The target is a SAM-dependent chlorinase/fluorinase from Actinomycetota.

Target sequence: MIVTLLTDYGQADEFVGVCHGVIRTVAPDATIVDVTHGIPRHGIRHGALVLRNALPYLPIGVHVAVVDPQVGTERRAVALRCADGRLLVGPDNGVLSLAWERAGGVVEAMDISRSPQRLEPVSATFHGRDLFAPVAAHLATGAELATTGDPLDPAELVALALPEPSVDGDHALAHVLMVDRFGNASLNLGHADLLQAGLTLGSRAEIVAGDREAEATVVQTFADLPAGELLLYEDAWGSLALAINRGDAAAELALEPDREVRIAPVR

Starting minibinder: SENLREDIQYLRRKIEKLKKMIKRLREIKEEIEEEMDRDDDDNREYYLYQIKNLERSIEKREKKKERFEKLLEKLEEQL

Here is the predicted structure of the unmutated complex.
Amino acid sequence: MIVTLLTDYGQADEFVGVCHGVIRTVAPDATIVDVTHGIPRHGIRHGALVLRNALPYLPIGVHVAVVDPQVGTERRAVALRCADGRLLVGPDNGVLSLAWERAGGVVEAMDISRSPQRLEPVSATFHGRDLFAPVAAHLATGAELATTGDPLDPAELVALALPEPSVDGDHALAHVLMVDRFGNASLNLGHADLLQAGLTLGSRAEIVAGDREAEATVVQTFADLPAGELLLYEDAWGSLALAINRGDAAAELALEPDREVRIAPVR
Amino acid sequence: SENLREDIQYLRRKIEKLKKMIKRLREIKEEIEEEMDRDDDDNREYYLYQIKNLERSIEKREKKKERFEKLLEKLEEQL
Repeated sequence: MIVTLLTDYGQADEFVGVCHGVIRTVAPDATIVDVTHGIPRHGIRHGALVLRNALPYLPIGVHVAVVDPQVGTERRAVALRCADGRLLVGPDNGVLSLAWERAGGVVEAMDISRSPQRLEPVSATFHGRDLFAPVAAHLATGAELATTGDPLDPAELVALALPEPSVDGDHALAHVLMVDRFGNASLNLGHADLLQAGLTLGSRAEIVAGDREAEATVVQTFADLPAGELLLYEDAWGSLALAINRGDAAAELALEPDREVRIAPVR
Repeated sequence: SENLREDIQYLRRKIEKLKKMIKRLREIKEEIEEEMDRDDDDNREYYLYQIKNLERSIEKREKKKERFEKLLEKLEEQL
């Protein structure tokens, strides 16, 4: 079975390599795929969004996400079975929540904090090595989820708290989820929400973010538009995005995570 | 127009993906119901939790599908 890793550990130190070593010791035949280790330190939302976006392109397997600012505290450690057959392993702090939703929801959950599969003695600061990696490796060998820990009601899991959008027949109130290194801002909406707000492909949209205003064109592709134009489109991950063709939308509209963005047809 | 037809096709693809996921979730729910009927009563509460979670997942996706179907009807009326 495949094991995938997503962490904020970076590549500079031995943390990732040690997790690989633990996994290979328990599950020598497992394929390990590093999704990324470049999640910003303690960036739970960022990690959750990246895992969600990557998940459809990963084989069914054991998906480990470790973005864990609360390591060694009272936060739960969990292993989850999703409706589509995927297994998720990580801290119960919201980092898994967008992925489990995309996987059809959580069918079975285990609190693995005292798992017999951990490496003892367990470090207070390195649960990736001592808890999440070994549990994931045992699952990758075909171990039943029930052997990883104690049953947990999925309703008790921590869901990531994201702003809720609103959409009516003449406008949408969206929020920035993330800004990428090019200044493109992803929003908590999709193209269907634009359709509900009266905006179709080719429409002009009024964009209001704080004290900044602009007009955007609803597009499918970038190829036919002049440089410097503000664009509104559904990105490769299924999120609506604001971008400036050969420019920086976030800088021009002061976009940052949680910024409210009003979107309406130009009258 | 080409843009209107593309928006219609977009909604049709989204609705089809939702239908497939709902169908898969219902199949899994039926499998768990069969397991519950075959297993001892000591595990019944556990199976009922799994079934309840699946029902919530199905309902959420059914509501989204219904919303997209209404949007699709509105766009098709413009053809």

All structures and binding effects described here are computed predictions, not experimental measurements.

What does Arg61→Gln + Leu75→Glu do to the starting binder?

Result: This design is expected to be a much weaker binder. Arg61 forms a salt bridge and a backbone hydrogen bond with the target's Glu101 and rests against its Gly104; the shorter, neutral glutamine holds none of these. Glu75 only grazes target Leu195, which leucine covers. Either loss could be responsible, and the start remains the working design.

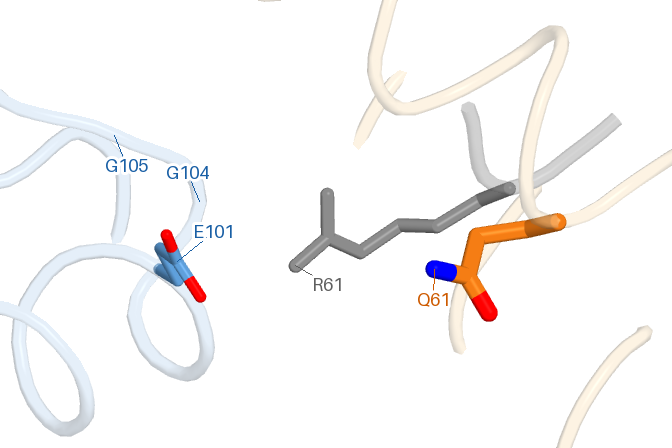
Arg61→Gln near target Glu101, Gly104 and Gly105, with the old side chain gray, the new one orange and target residues blue. Each close-up shows one of several predicted models, with close polar atoms joined by dashes; some don't hold up in repeat predictions, and the text doesn't count them.

How does Lys74→Arg fare?

Result: No real change in binding is predicted. Neither side chain engages the target steadily, and both are positively charged. Lys74 stays.

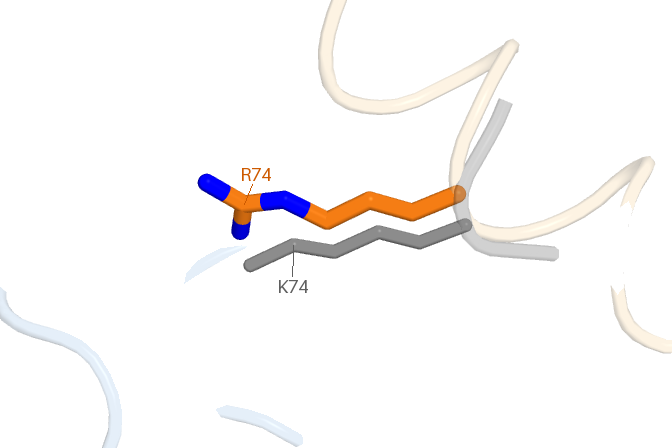
Lys74→Arg, with no target residue close enough to draw.

What about Leu54→Tyr + Arg56→Leu + Lys60→Leu + Leu75→Ser?

Result: A far weaker binder is expected, so the working design stands. Tyr54 keeps the contact with target Val107 and also reaches Ala83, while position 56 has no steady partner either way. However, Leu60 cannot form lysine's salt bridge to target Glu101, and the small Ser75 loses target Leu195. These losses are plausible causes, though neither is tested alone.

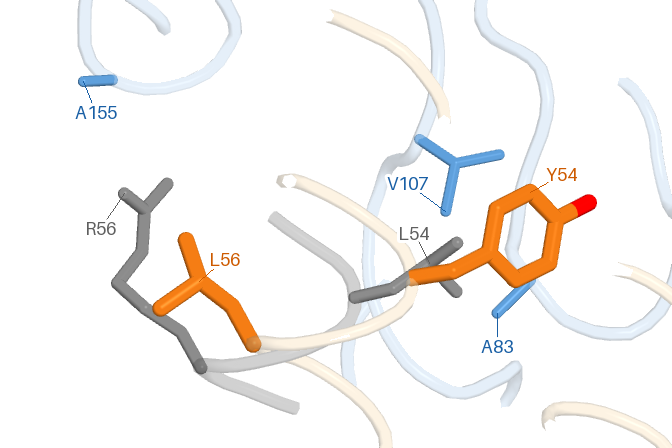
Leu54→Tyr and Arg56→Leu, with target Ala83, Val107 and Ala155.

What follows from Asp7→Glu + Arg61→Lys?

Result: Although both charges are preserved, the design is expected to bind much more weakly and is dropped. Glu7 retains aspartate's hydrogen bonds to target His191 and the Leu201 backbone. Lys61 loses its hold on target Glu101 and Gly104, and the hydrogen bonds of binder Ser57 and Tyr46 also disappear. This suggests that position 61 needs arginine's reach and broad guanidinium group, although Glu7 may share the blame.

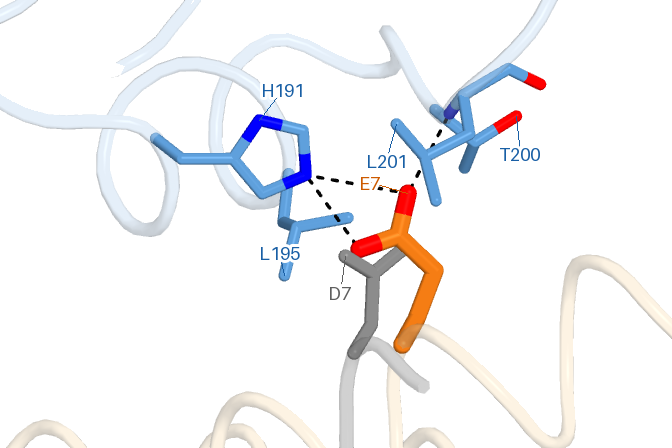
Asp7→Glu beside target His191, Leu195, Thr200 and Leu201.

Does Asp42→Glu make a difference?

Result: Predicted binding stays about level. Neither acid has a lasting target contact, and the replacement is not kept.

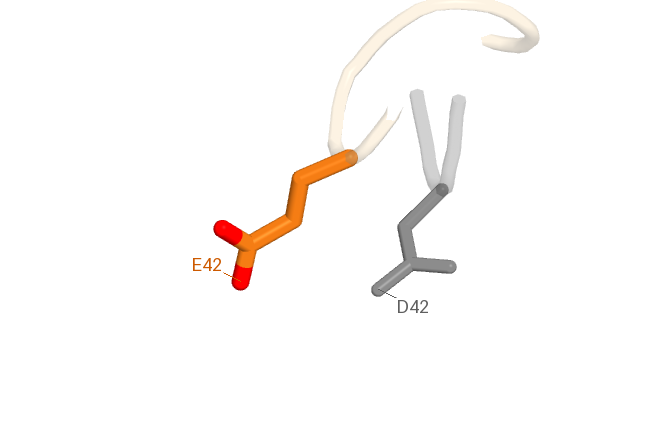
Asp42→Glu, with no target residue within drawing range.

And Met36→Leu?

Result: The design is expected to bind about as well as before. One nonpolar side chain replaces another without engaging the target, and Met36 remains.

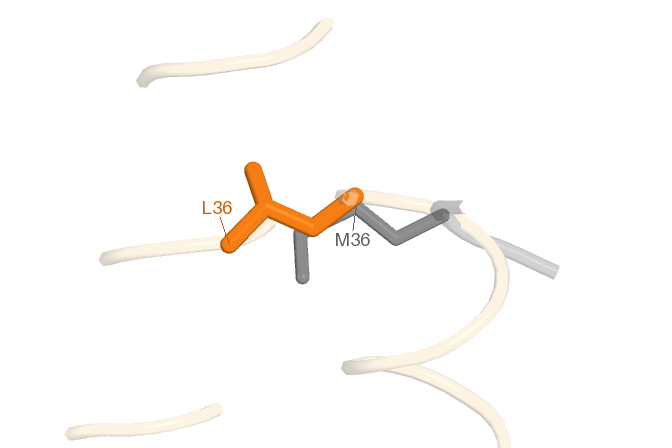
Met36→Leu, with no target residue nearby to show.

What comes of Glu6→Asn?

Result: Expected binding is essentially unchanged. In the binder's first helix, glutamate's contact with target Leu201 gives way to a hydrogen bond with target Gln220. The trade appears even, and Glu6 stays.

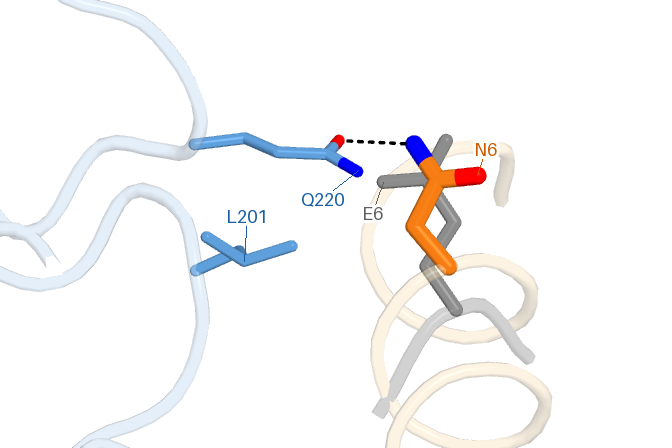
Glu6→Asn near target Leu201 and Gln220.

How does the binder respond to Tyr10→Phe + Lys60→Ser + Arg67→Leu + Phe68→Met?

Result: It is expected to be a far weaker binder. Phe10 keeps the ring contacts but, lacking a hydroxyl, loses the hydrogen bonds to target Glu234 and the Ala192 backbone. Ser60 and Leu67 give up salt bridges to target Glu101 and Asp193, respectively, and Met68 only brushes Ala192. The losses cannot be weighed separately, and none of the replacements is kept.

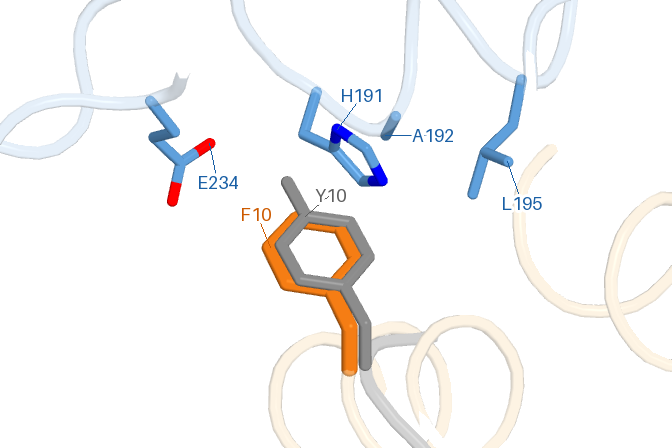
Tyr10→Phe among target His191, Ala192, Leu195 and Glu234.

What is the effect of Asp7→Met + Met21→Tyr?

Result: Much weaker binding is expected, and the design is set aside. No reliable bound arrangement emerges, so the new contacts are unknown. Methionine cannot reproduce Asp7's hydrogen bonding, and tyrosine adds bulk where Met21 skims target Arg102 and Gly104; either might disturb the fit.

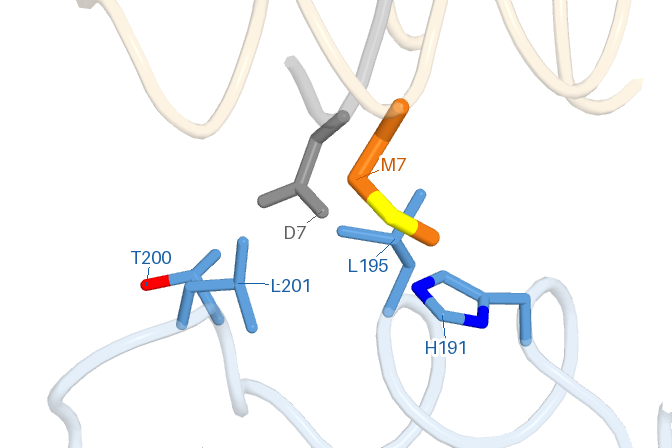
Asp7→Met, with target His191, Leu195, Thr200 and Leu201.

Where does Glu6→Lys + Arg67→Leu lead?

Result: The prediction hardly moves, and the working design stays. Lys6 still lies against target Leu201 despite the reversed charge. Leu67 touches target Gln196 but gives up arginine's hydrogen bond to it and the salt bridge to Asp193. Binder Lys14 also loses its bridge to target Glu234. These pairings seem dispensable, perhaps because water competes for them.

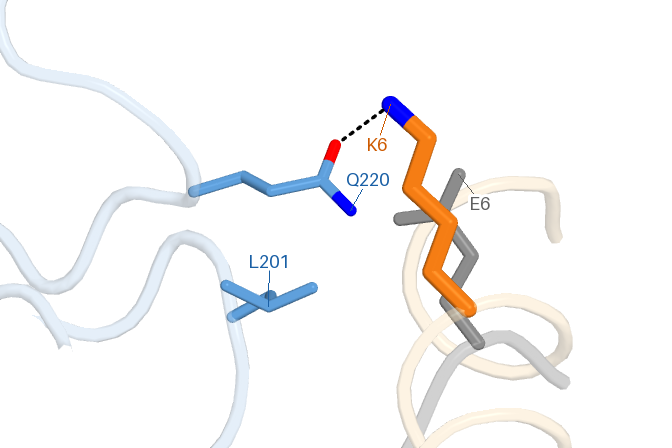
Lys6 replacing Glu6 near target Leu201 and Gln220.

What happens with Lys14→Leu + Arg56→Gln?

Result: This is expected to be a comparable binder and is not adopted. Leu14 loses the salt bridge to target Glu234, while position 56 still has no steady partner. Binder Tyr10 gains contact with target Leu195 and a hydrogen bond to the His191 backbone, which may compensate.

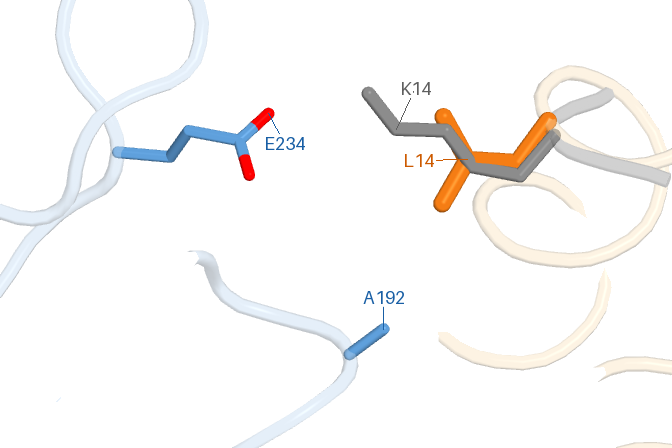
Lys14→Leu near target Ala192 and Glu234.

How about Leu11→Phe + Leu25→Phe + Tyr49→Leu + Asn53→Gln?

Result: The expectation is a much weaker binder, so all are discarded. Phe11 spreads from target Leu195 onto His191 and Ala192, while binder Asp7 loses Leu195, Thr200 and its hydrogen bond to the Leu201 backbone, possibly through crowding. Leu49 also loses tyrosine's contact with target Asp153. Phe25 still meets target Gly104, and position 53 remains only loosely engaged.

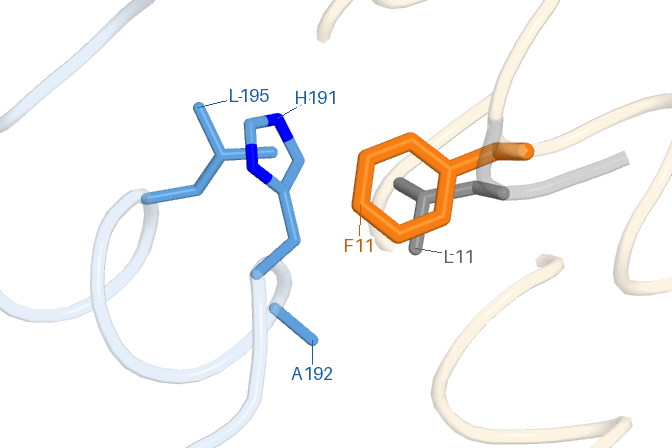
Leu11→Phe beside target His191, Ala192 and Leu195.

What does Ile28→Val + Asn53→Ser bring?

Result: This is expected to be a stronger binder and becomes the working design. Asn53 only skims the target, whereas Ser53 hydrogen-bonds to the backbone of its Val106. Val28 has a lighter touch on target Ala83 than isoleucine, and binder Met21 and Tyr46 gain contacts with target Gly104 and Pro151, respectively. The smaller side chains may let the helices settle closer, though their contributions are not separated.

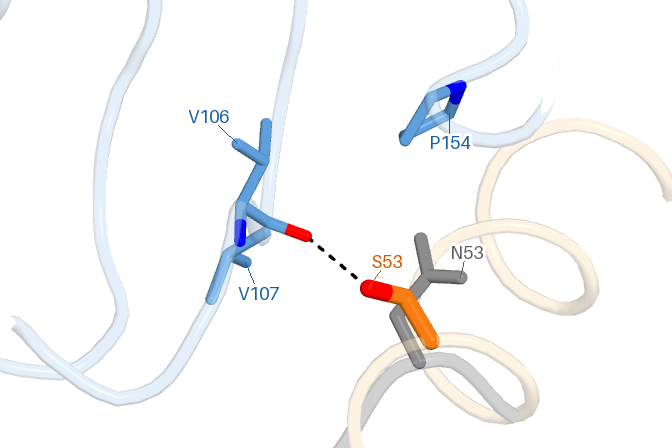
Asn53→Ser beside target Val106, Val107 and Pro154.

What if Glu6→Asp + Lys14→Ser + Leu25→Ile + Leu54→Ile is added?

Result: Predicted binding strengthens, and all are carried forward. Ile25 reaches target Ala83 as well as Gly104, Ile54 keeps target Val107, and binder Met21 and Leu71 gain target Ala103 and Ala192, respectively. Meanwhile, Asp6 loosens from target Leu201, Ser14 gives up the Glu234 salt bridge, and binder Tyr10 loses its hydrogen bond to the Ala192 backbone. A snugger nonpolar fit may outweigh these losses, but no single replacement can be credited.

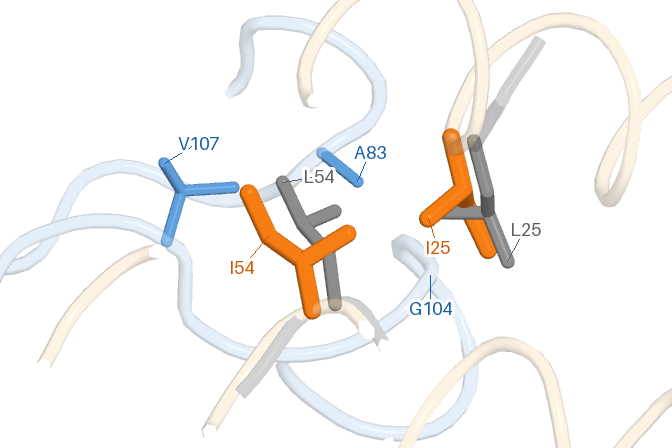
Leu25→Ile and Leu54→Ile, with target Ala83, Gly104 and Val107.

What does Tyr49→Trp do?

Result: A stronger binder is expected, and Trp49 joins the working design. From the second helix, tyrosine contacts only target Asp153, whereas tryptophan lies along Pro151, Leu152 and Asp153. Its broader ring probably buries more of this loop, enough to offset binder Tyr46 losing its hold on target Glu108.

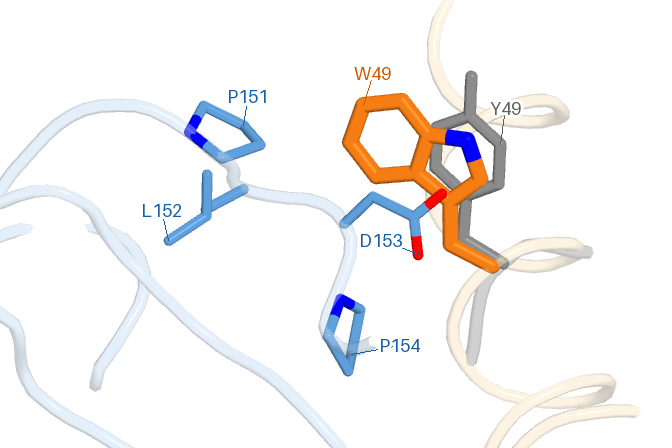
Tyr49→Trp along target Pro151, Leu152, Asp153 and Pro154.

And how does Asp7→Val fare?

Result: This design is expected to be a far weaker binder, so Asp7 stays. Valine touches target Ala192 and Leu195 but cannot hydrogen-bond to His191 or the Leu201 backbone. Binder Asn3 and Tyr10 also lose their hydrogen bonds to target Leu201 and Glu234, respectively. Aspartate therefore appears to anchor this end of the first helix.

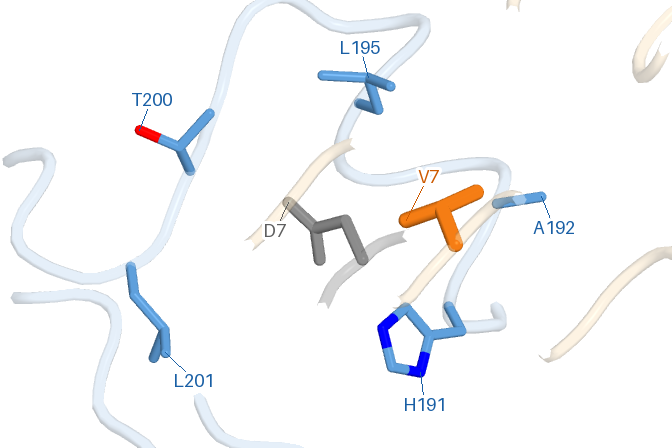
Asp7→Val among target His191, Ala192, Leu195, Thr200 and Leu201.

The best design overall carries Glu6→Asp + Lys14→Ser + Leu25→Ile + Ile28→Val + Tyr49→Trp + Asn53→Ser + Leu54→Ile. It has a confidently modelled interface and is expected to be a much stronger binder than the start.

Final sequence: SENLRDDIQYLRRSIEKLKKMIKRIREVKEEIEEEMDRDDDDNREYYLWQIKSIERSIEKREKKKERFEKLLEKLEEQL

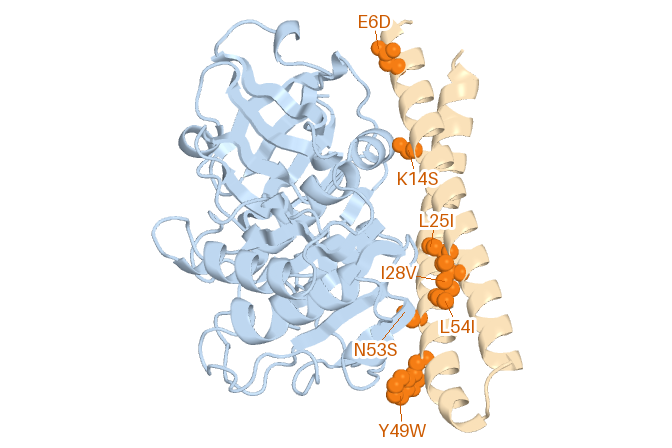
The final complex, with the target pale blue, the binder pale orange and side chains that differ from the start as orange spheres.

For this target, the predictions favor a binder with polar anchors and closely fitted nonpolar surfaces. The clearest single-residue evidence supports Asp7, hydrogen-bonding to target His191 and the Leu201 backbone, and a broad aromatic, Trp49, on the target's Pro151–Asp153 loop.

Grouped replacements suggest keeping binder Arg61 and Lys60 opposite target Glu101, Tyr10 with its hydroxyl toward Glu234, and Leu11 and Leu75 against Leu195. Along the target's Gly104–Val107 stretch, they favor compact aliphatic side chains at binder positions 25, 28 and 54, and a small hydrogen-bonding serine at 53.

The predictions argue against a nonpolar residue at binder position 7 and, less directly, against shortening Arg61, making position 75 polar or adding bulk at 11. Binder positions 6, 14 and 67 appear tolerant, and conservative replacements at 36, 42 and 74 offer no expected gain.